Biochemist: The target is a carbonic anhydrase, an enzyme that interconverts carbon dioxide and bicarbonate. The binder is a nanobody of 118 residues.

Target sequence: MEFASAINCMDGRTQEPVINWLKANYGVKYVDMITEAGPIKIISENSDSCIINSIRERLDISIKAHGSKLIAIVGHYDCAKNPESKNVQIKQIRECINIIKEWFEIEIIGLWVNENWQVEKI

Starting nanobody: EVQLLESGGGEVQPGGSLRLSCAASGFTLSDYAMHWYRQAPGKQREWVSTIYVLGQTKYAESVKGRFTISRDNAKNTLYLQMSSLRAEDTAVYYCARPSGRNVLILVWGQGTLVTVKP

Predicted complex (target, then binder):
Amino acid sequence: MEFASAINCMDGRTQEPVINWLKANYGVKYVDMITEAGPIKIISENSDSCIINSIRERLDISIKAHGSKLIAIVGHYDCAKNPESKNVQIKQIRECINIIKEWFEIEIIGLWVNENWQVEKI
Amino acid sequence: EVQLLESGGGEVQPGGSLRLSCAASGFTLSDYAMHWYRQAPGKQREWVSTIYVLGQTKYAESVKGRFTISRDNAKNTLYLQMSSLRAEDTAVYYCARPSGRNVLILVWGQGTLVTVKP
Repeated sequence: MEFASAINCMDGRTQEPVINWLKANYGVKYVDMITEAGPIKIISENSDSCIINSIRERLDISIKAHGSKLIAIVGHYDCAKNPESKNVQIKQIRECINIIKEWFEIEIIGLWVNENWQVEKI
Repeated sequence: EVQLLESGGGEVQPGGSLRLSCAASGFTLSDYAMHWYRQAPGKQREWVSTIYVLGQTKYAESVKGRFTISRDNAKNTLYLQMSSLRAEDTAVYYCARPSGRNVLILVWGQGTLVTVKP
């Protein structure tokens, strides 16, 4: 497994923790970071079709061109555009998983970046 | 609290077999890559084997074909089945898990001693 994809907030505090966690635990060499401001809110609420279509297209590139076999959907502590509790973000992540399963047949996991900037699997 | 407790070490004759266990608590073992390392007297700790979350396994060249890493998710336990043991396999064996943020930082068990008699 050479590549994984991560749907991740643009928040710079989360990027390296998520990349490193996926490399360490899934043995991937590269992570395609697909970022937005609060992407799990946008996808789960279907609130911006242009952004959602852009995410889907970038996922398609990651899967078909890079051969990614894993998508991580990431929520995090102190998200400016999604200032919800951990429990609410977990519900949003689970809804994102259900939506993305309609787009691709692939392993999808949820991740939480906590207040210490450590990654937990949902 | 994350804890790793190794067991199953002991004395064995050359060519013999042992199975090491690592009981994990404070986390779900199958959510993380799990490693075995070993440290012989006077030597640096060296990597032995890894099992990744989706089940892919890797081995150090010195143990390929003789050691098998596995896990039992229901028991939250990691195993190392060792066979065709040699004197150079004598070491303290440690299980380890990535700390999550920095791949160079591992959470370690306390170790279990394997002695292969000369």

Where does the nanobody sit?

Structural biologist: Mainly against a helical stretch of the target, from N20 to Y26, and the loop residue G27 just beyond it. Numbering runs sequentially along each chain and follows no antibody scheme. Every structure and binding outcome here comes from computation, not experiment.

In the nanobody's CDR1, D31 forms a salt bridge with target K121, and A33 meets target N25. In CDR2, Y52, V53 and L54 cover target N25 to G27 and M1. In CDR3, P98 and V103 rest on target A24, with V103 also reaching target N20. Each trial is compared with the baseline, the best design so far.

Biochemist: Compared with that starting baseline, does the substitution R101H improve binding?

Structural biologist: No, predicted binding is on a par. R101 in CDR3 has no consistent partner on the target, whereas histidine lies against target Q118. The added contact brings no evident benefit, so the baseline keeps arginine.

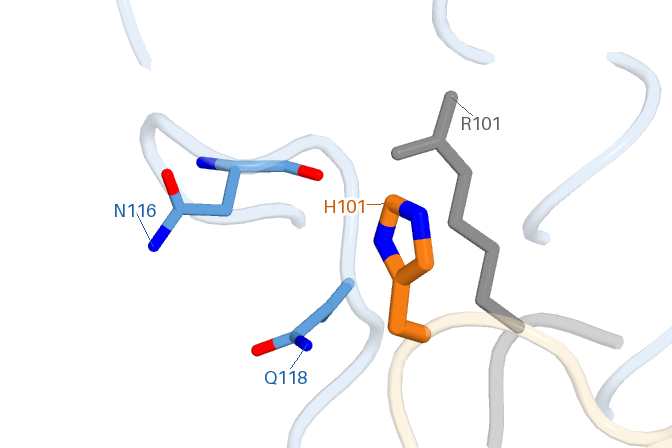
R101H near target N116 and Q118, with the old binder laid onto the new pose, the old side chain gray, the new one orange and target residues blue. In every panel, a dashed line is a polar contact in that particular model; the text counts only contacts that most of the models share.

Biochemist: Briefly, Y52I and binding?

Structural biologist: It is predicted to impair it severely. The tyrosine in CDR2 lies against target Y26 and G27, and with isoleucine the nanobody has no reliable modelled position. Glycine leaves the target's backbone exposed, and a flat ring probably covers that surface better than a short, branched side chain.

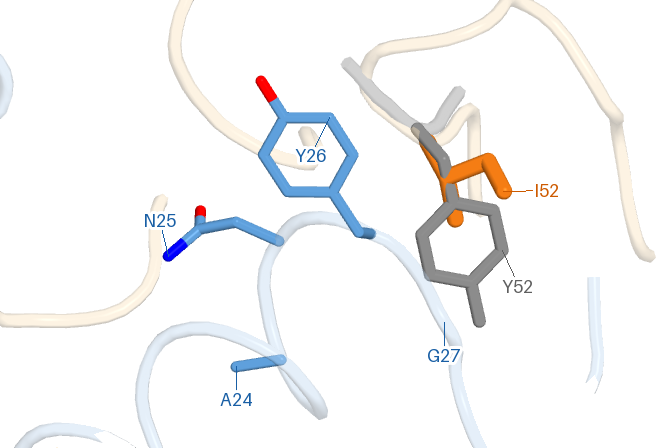
Y52I beside target A24, N25, Y26 and G27.

Biochemist: Would A33G hurt how the nanobody sticks?

Structural biologist: No, no real effect is expected. Removing the methyl group loses its packing against target N25, but the backbone hydrogen bond to that residue survives, and binder Y52 picks up contact with target A24. The methyl seems dispensable, though the baseline retains alanine.

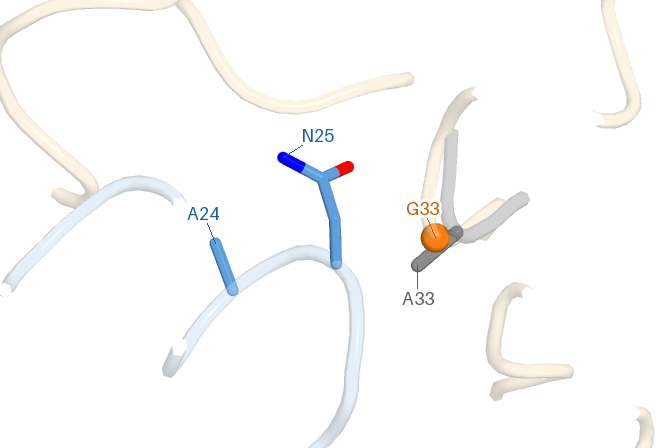
A33G next to target A24 and N25.

Biochemist: Is Y52M a favourable change for binding?

Structural biologist: No, it is modelled as unfavourable. Where tyrosine covers target Y26 and G27, methionine yields no trustworthy arrangement of the complex. It is hydrophobic but flexible, which suggests that a greasy side chain alone cannot replace a rigid ring.

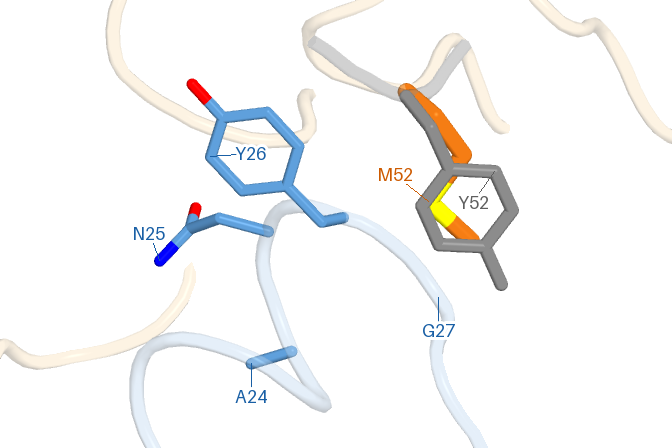
Y52M with target residues A24 through G27.

Biochemist: With D31T and Y52F together, is binding tightened or loosened?

Structural biologist: Seemingly neither, going by the prediction. Threonine gives up the salt bridge to target K121 and only grazes target N25, while phenylalanine covers target Y26 and G27 as tyrosine does. Neither the charge nor the tyrosine hydroxyl looks essential, although the two substitutions could offset each other. Neither is carried forward.

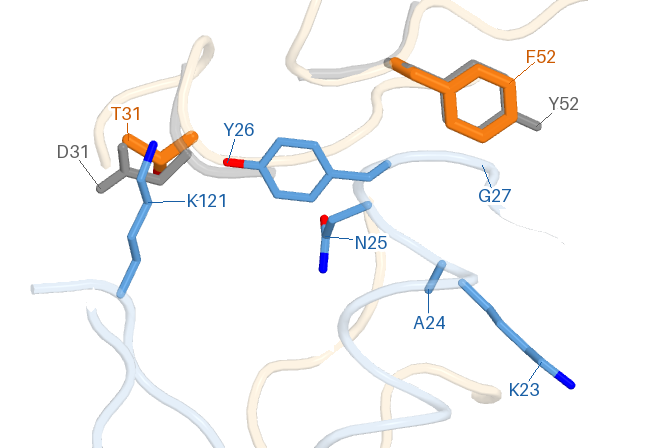
D31T and Y52F with target N25, Y26, G27 and K121.

Biochemist: Against the baseline, does the L54K version bind better?

Structural biologist: No, computed binding declines. Leucine nestles against target M1 and Y26, and the lysine variant cannot be placed with confidence. Those neighbours offer mostly nonpolar surface, probably a poor setting for a charged group that prefers to stay in water.

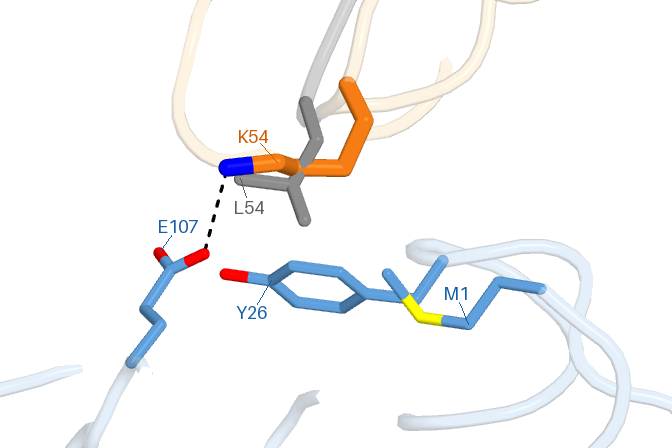
L54K near target M1, Y26 and E107.

Biochemist: In short, what does Y52T do to binding?

Structural biologist: It impairs it greatly in the model. The ring that covers target Y26 and G27 is gone, and no dependable pose emerges. Threonine is small, branched and polar, so this again fits a need for a broad aromatic face.

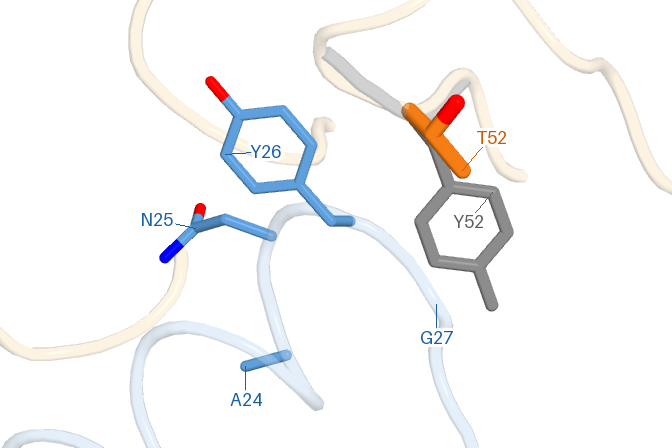
Y52T laid onto the earlier design's pose, beside target A24 through G27.

Biochemist: Would P98M hurt the nanobody's hold?

Structural biologist: Yes, it is predicted to hurt. Proline in CDR3 touches target A24, and methionine keeps that contact while also reaching target W21, so the contacts don't explain the loss. Proline's rigidity may help shape the loop.

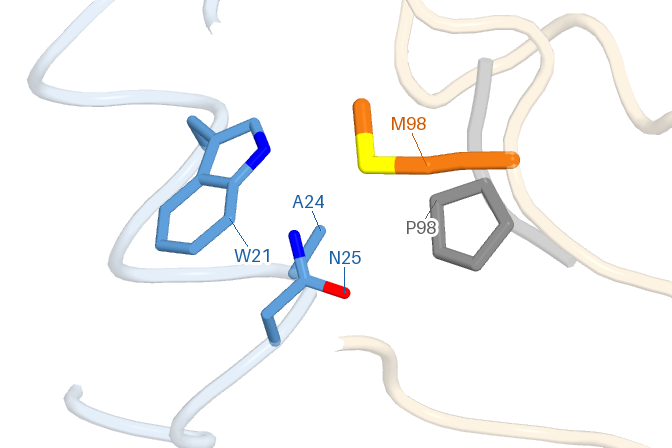
P98M facing target W21, A24 and N25.

Biochemist: Are V53S and L54V favourable as a pair?

Structural biologist: No, the prediction is strongly unfavourable. In the baseline, V53 makes a backbone-to-backbone hydrogen bond with target N25 and presses against both N25 and Y26, while binder L54 meets target M1 and Y26. The variant has no convincing placement. Both substitutions remove nonpolar surface, a plausible cause, but this trial cannot divide the blame.

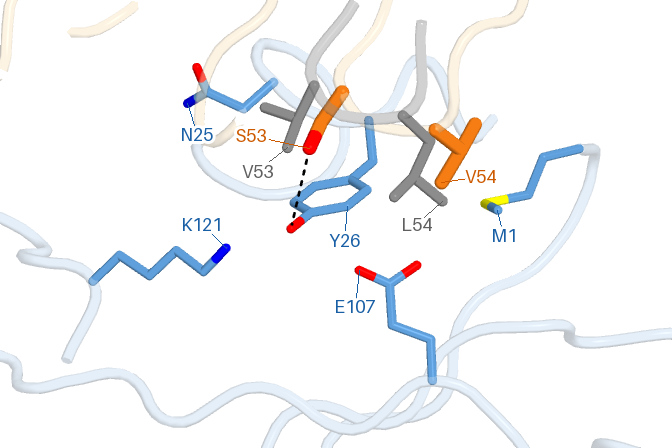
V53S and L54V with target M1, N25 and Y26.

Biochemist: With Y52W and V53I, is binding tightened or loosened?

Structural biologist: Tightened, by the look of the prediction. Tryptophan still covers target Y26 and G27, and adds packing against target N25 and a hydrogen bond to the backbone of target A24. Isoleucine keeps valine's backbone bond to target N25 and its packing against N25 and Y26.

The larger ring, with its NH donor, may suit the end of a helix, where backbone carbonyls are often available, and isoleucine's extra carbon may make a snugger fit. This trial alone credits neither separately. Both enter the new baseline.

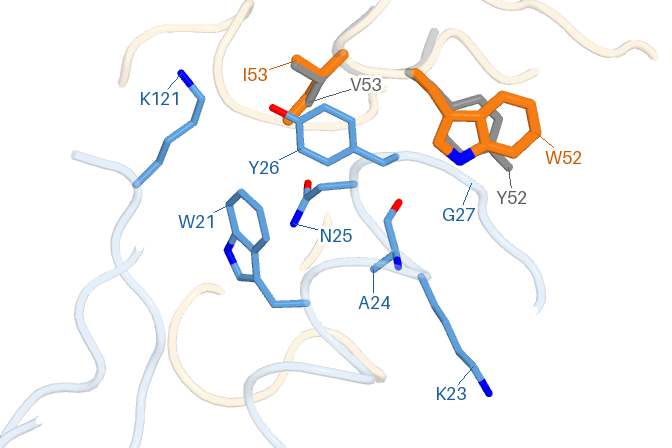
Y52W and V53I with target W21, A24, N25, Y26 and G27.

Biochemist: Compared with this new baseline, does I53V improve binding?

Structural biologist: No, predicted binding declines. Valine keeps the same partners, target N25 and Y26, but contacts shift elsewhere. Binder D31, Y32 and R101 gain packing against target K121, N25 and Q118 respectively, while binder V103 loses target N20 and W21. Since W52 is unchanged, this isolates a benefit from isoleucine, perhaps through how it seats the whole nanobody.

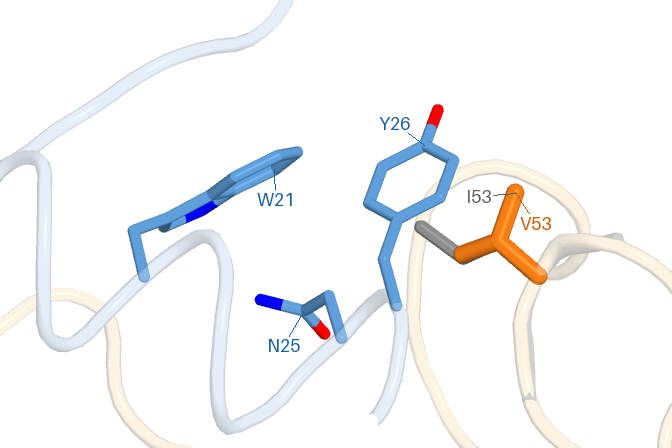
I53V beside target W21, N25 and Y26.

Biochemist: Briefly, L54D plus L104M and binding?

Structural biologist: They are expected to impair it heavily. Binder L54 rests on target M1 and Y26, whereas L104 in CDR3 only brushes target N20. With both replaced, the pose is too uncertain to read. A carboxylate against nonpolar surface is the likelier culprit, though the methionine cannot be cleared.

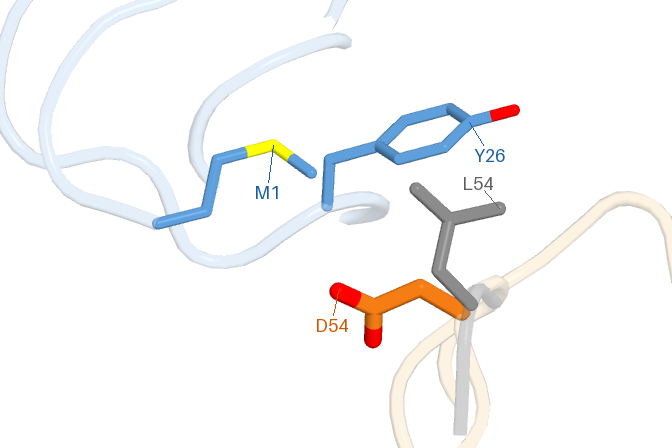
L54D next to target M1 and Y26.

Biochemist: Would I53T with R101Q hurt binding?

Structural biologist: Yes, they are predicted to hurt badly. Threonine retains isoleucine's contacts with target N25 and Y26 and adds a hydrogen bond to the N25 backbone. Glutamine settles against target Q118, which arginine only skims, and binder D31 gains packing against target K121. Those gains don't account for the decline. I suspect the cost of burying a hydroxyl at position 53, but two things change at once.

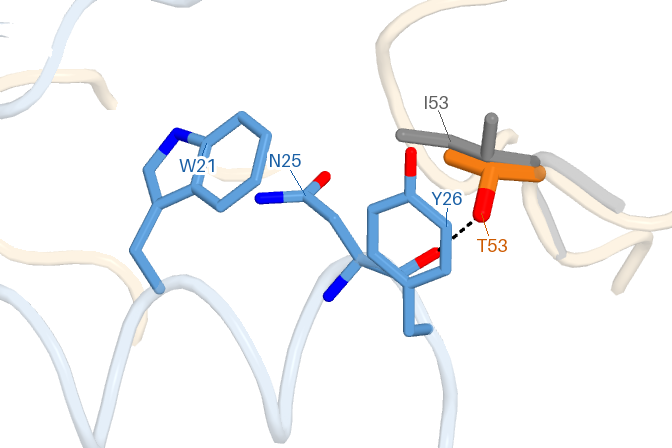
I53T near target W21, N25 and Y26.

Biochemist: Is W52Y with L54V a favourable change?

Structural biologist: No, it is computed to be unfavourable. Tyrosine still covers target Y26 and G27 but loses the packing against target N25 and the hydrogen bond to target A24. Valine touches target Y26 but no longer reaches target M1. Either loss could matter, so neither is singled out.

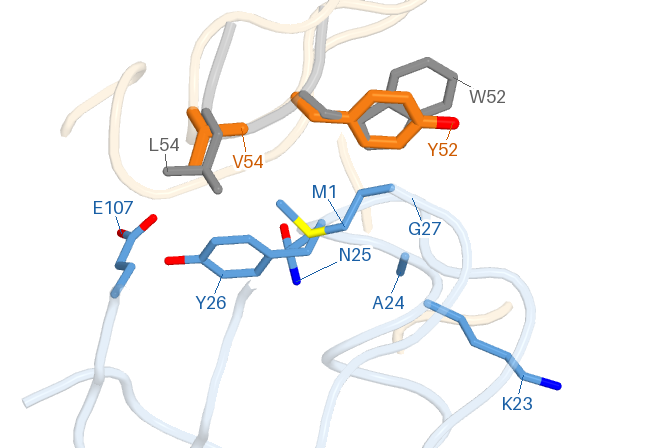
W52Y and L54V with target M1, A24, N25, Y26 and G27.

Biochemist: With I53S alone, is binding tightened or loosened?

Structural biologist: Greatly loosened, according to the model. Serine keeps the backbone bond to target N25 and adds a further hydrogen bond there, but its packing shrinks to target Y26 alone. Binder D31 again gains packing against target K121. An extra hydrogen bond apparently cannot repay the loss of nonpolar bulk, perhaps because the hydroxyl must give up water to form it.

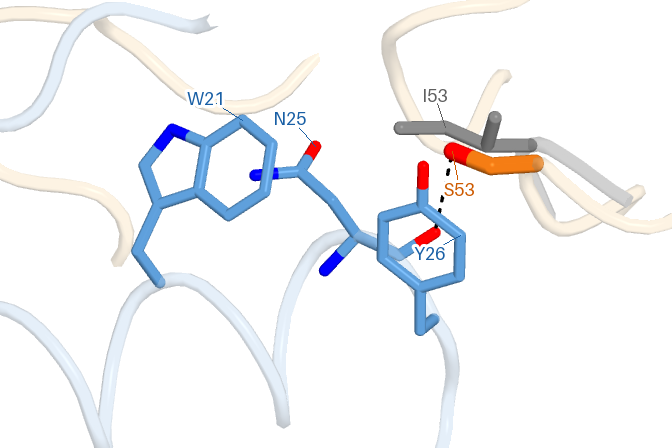
I53S alongside target W21, N25 and Y26.

Biochemist: Relative to the baseline, does G100D improve binding?

Structural biologist: Yes, predicted binding improves. Glycine and aspartate at this CDR3 position both make only glancing contact with target Q118, so the contacts offer no explanation. Aspartate might restrict the loop's motion or alter the electrostatics, but that is conjecture. D100 joins W52 and I53 in the baseline.

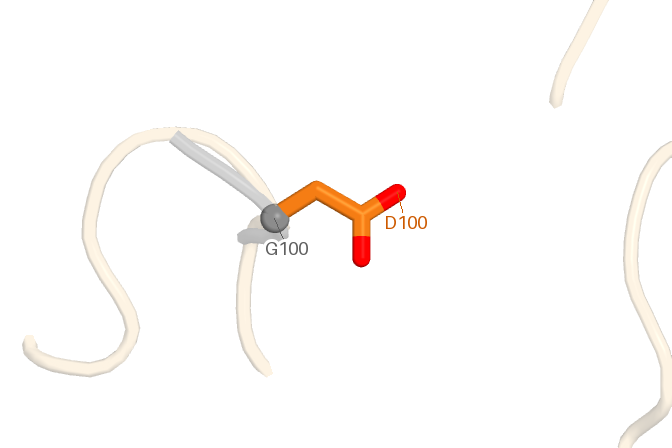
G100D, with no target residue close enough to be drawn.

Biochemist: In short, what do I53Y and L54I do to binding?

Structural biologist: They impair it sharply in the prediction. In this baseline, I53 sits against target N25 and Y26, and L54 against target M1, Y26 and E107. The variant finds no reliable pose. Tyrosine may be too bulky, or isoleucine's branch near the backbone may fit position 54 poorly, and the trial cannot tell these apart.

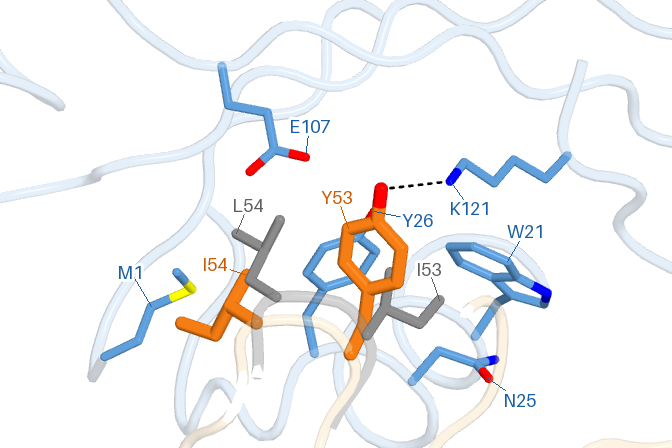
I53Y and L54I with target M1, N25, Y26 and E107.

Biochemist: Would I53E hurt how the nanobody sticks?

Structural biologist: Yes, it is expected to hurt a great deal. Isoleucine's fit against target N25 and Y26 gives way to a complex too uncertain to interpret. Burying a charge is costly, which would agree with this position's apparent dislike of polar side chains.

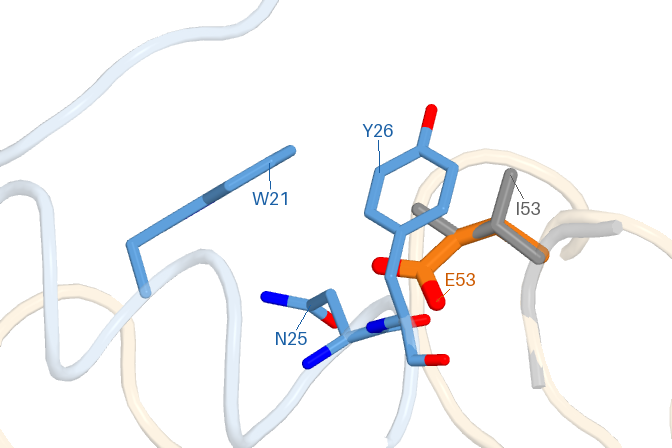
I53E laid onto the earlier design's pose, near target W21, N25 and Y26.

Biochemist: Is A33T favourable for binding?

Structural biologist: No, it is modelled as highly unfavourable. Alanine tucks against target N25 and hydrogen bonds to it through the backbone, while the threonine variant has no credible placement. Since glycine is tolerated in the starting design, the likely problem is a lack of room for a branched side chain.

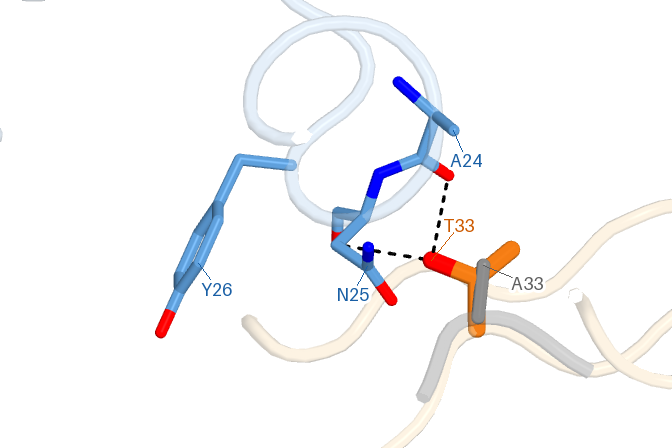
A33T beside target A24, N25 and Y26.

Biochemist: Which design comes out best overall?

Structural biologist: The one carrying Y52W, V53I and G100D. Its predicted binding is far better than that of the start, and its interface is modelled with confidence.

Final nanobody: EVQLLESGGGEVQPGGSLRLSCAASGFTLSDYAMHWYRQAPGKQREWVSTIWILGQTKYAESVKGRFTISRDNAKNTLYLQMSSLRAEDTAVYYCARPSDRNVLILVWGQGTLVTVKP

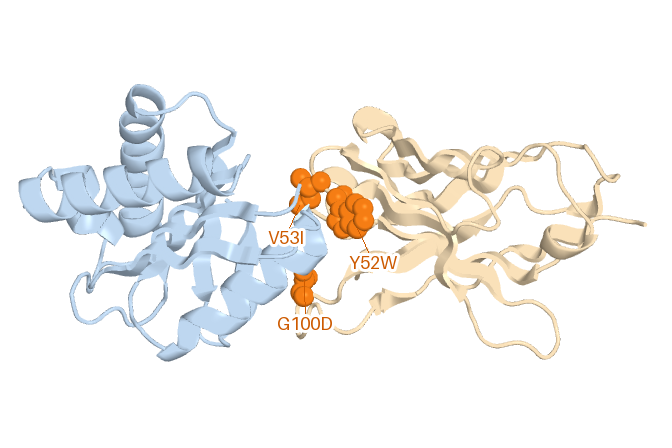
The whole final complex, with the target pale blue, the binder pale orange and the side chains that differ from the start as orange spheres.

Biochemist: So what does this target want from a binder?

Structural biologist: The predictions favour a closely fitted, largely hydrophobic CDR2 over target A24 to G27. Binder position 52 needs an aromatic ring. The best design has tryptophan, which also hydrogen bonds to the target's backbone, though its benefit is never isolated. Position 53 does best with isoleucine, ahead of valine, with its backbone bonded to target N25. Position 54 is best left as leucine, spanning target M1 and Y26.

Around that core, they favour a very small residue at binder position 33, proline over methionine at 98, and aspartate over glycine at 100, for reasons the contacts leave open. Binder V103 lies against target N20, W21 and A24 but is never varied. Position 101 looks more forgiving, as does the salt bridge from binder D31 to target K121.

They argue against losing the ring at 52, putting polar or charged side chains at 53, placing a charge at 54 and adding bulk at 33. Above all, avoid trading nonpolar fit at position 53 for an extra hydrogen bond.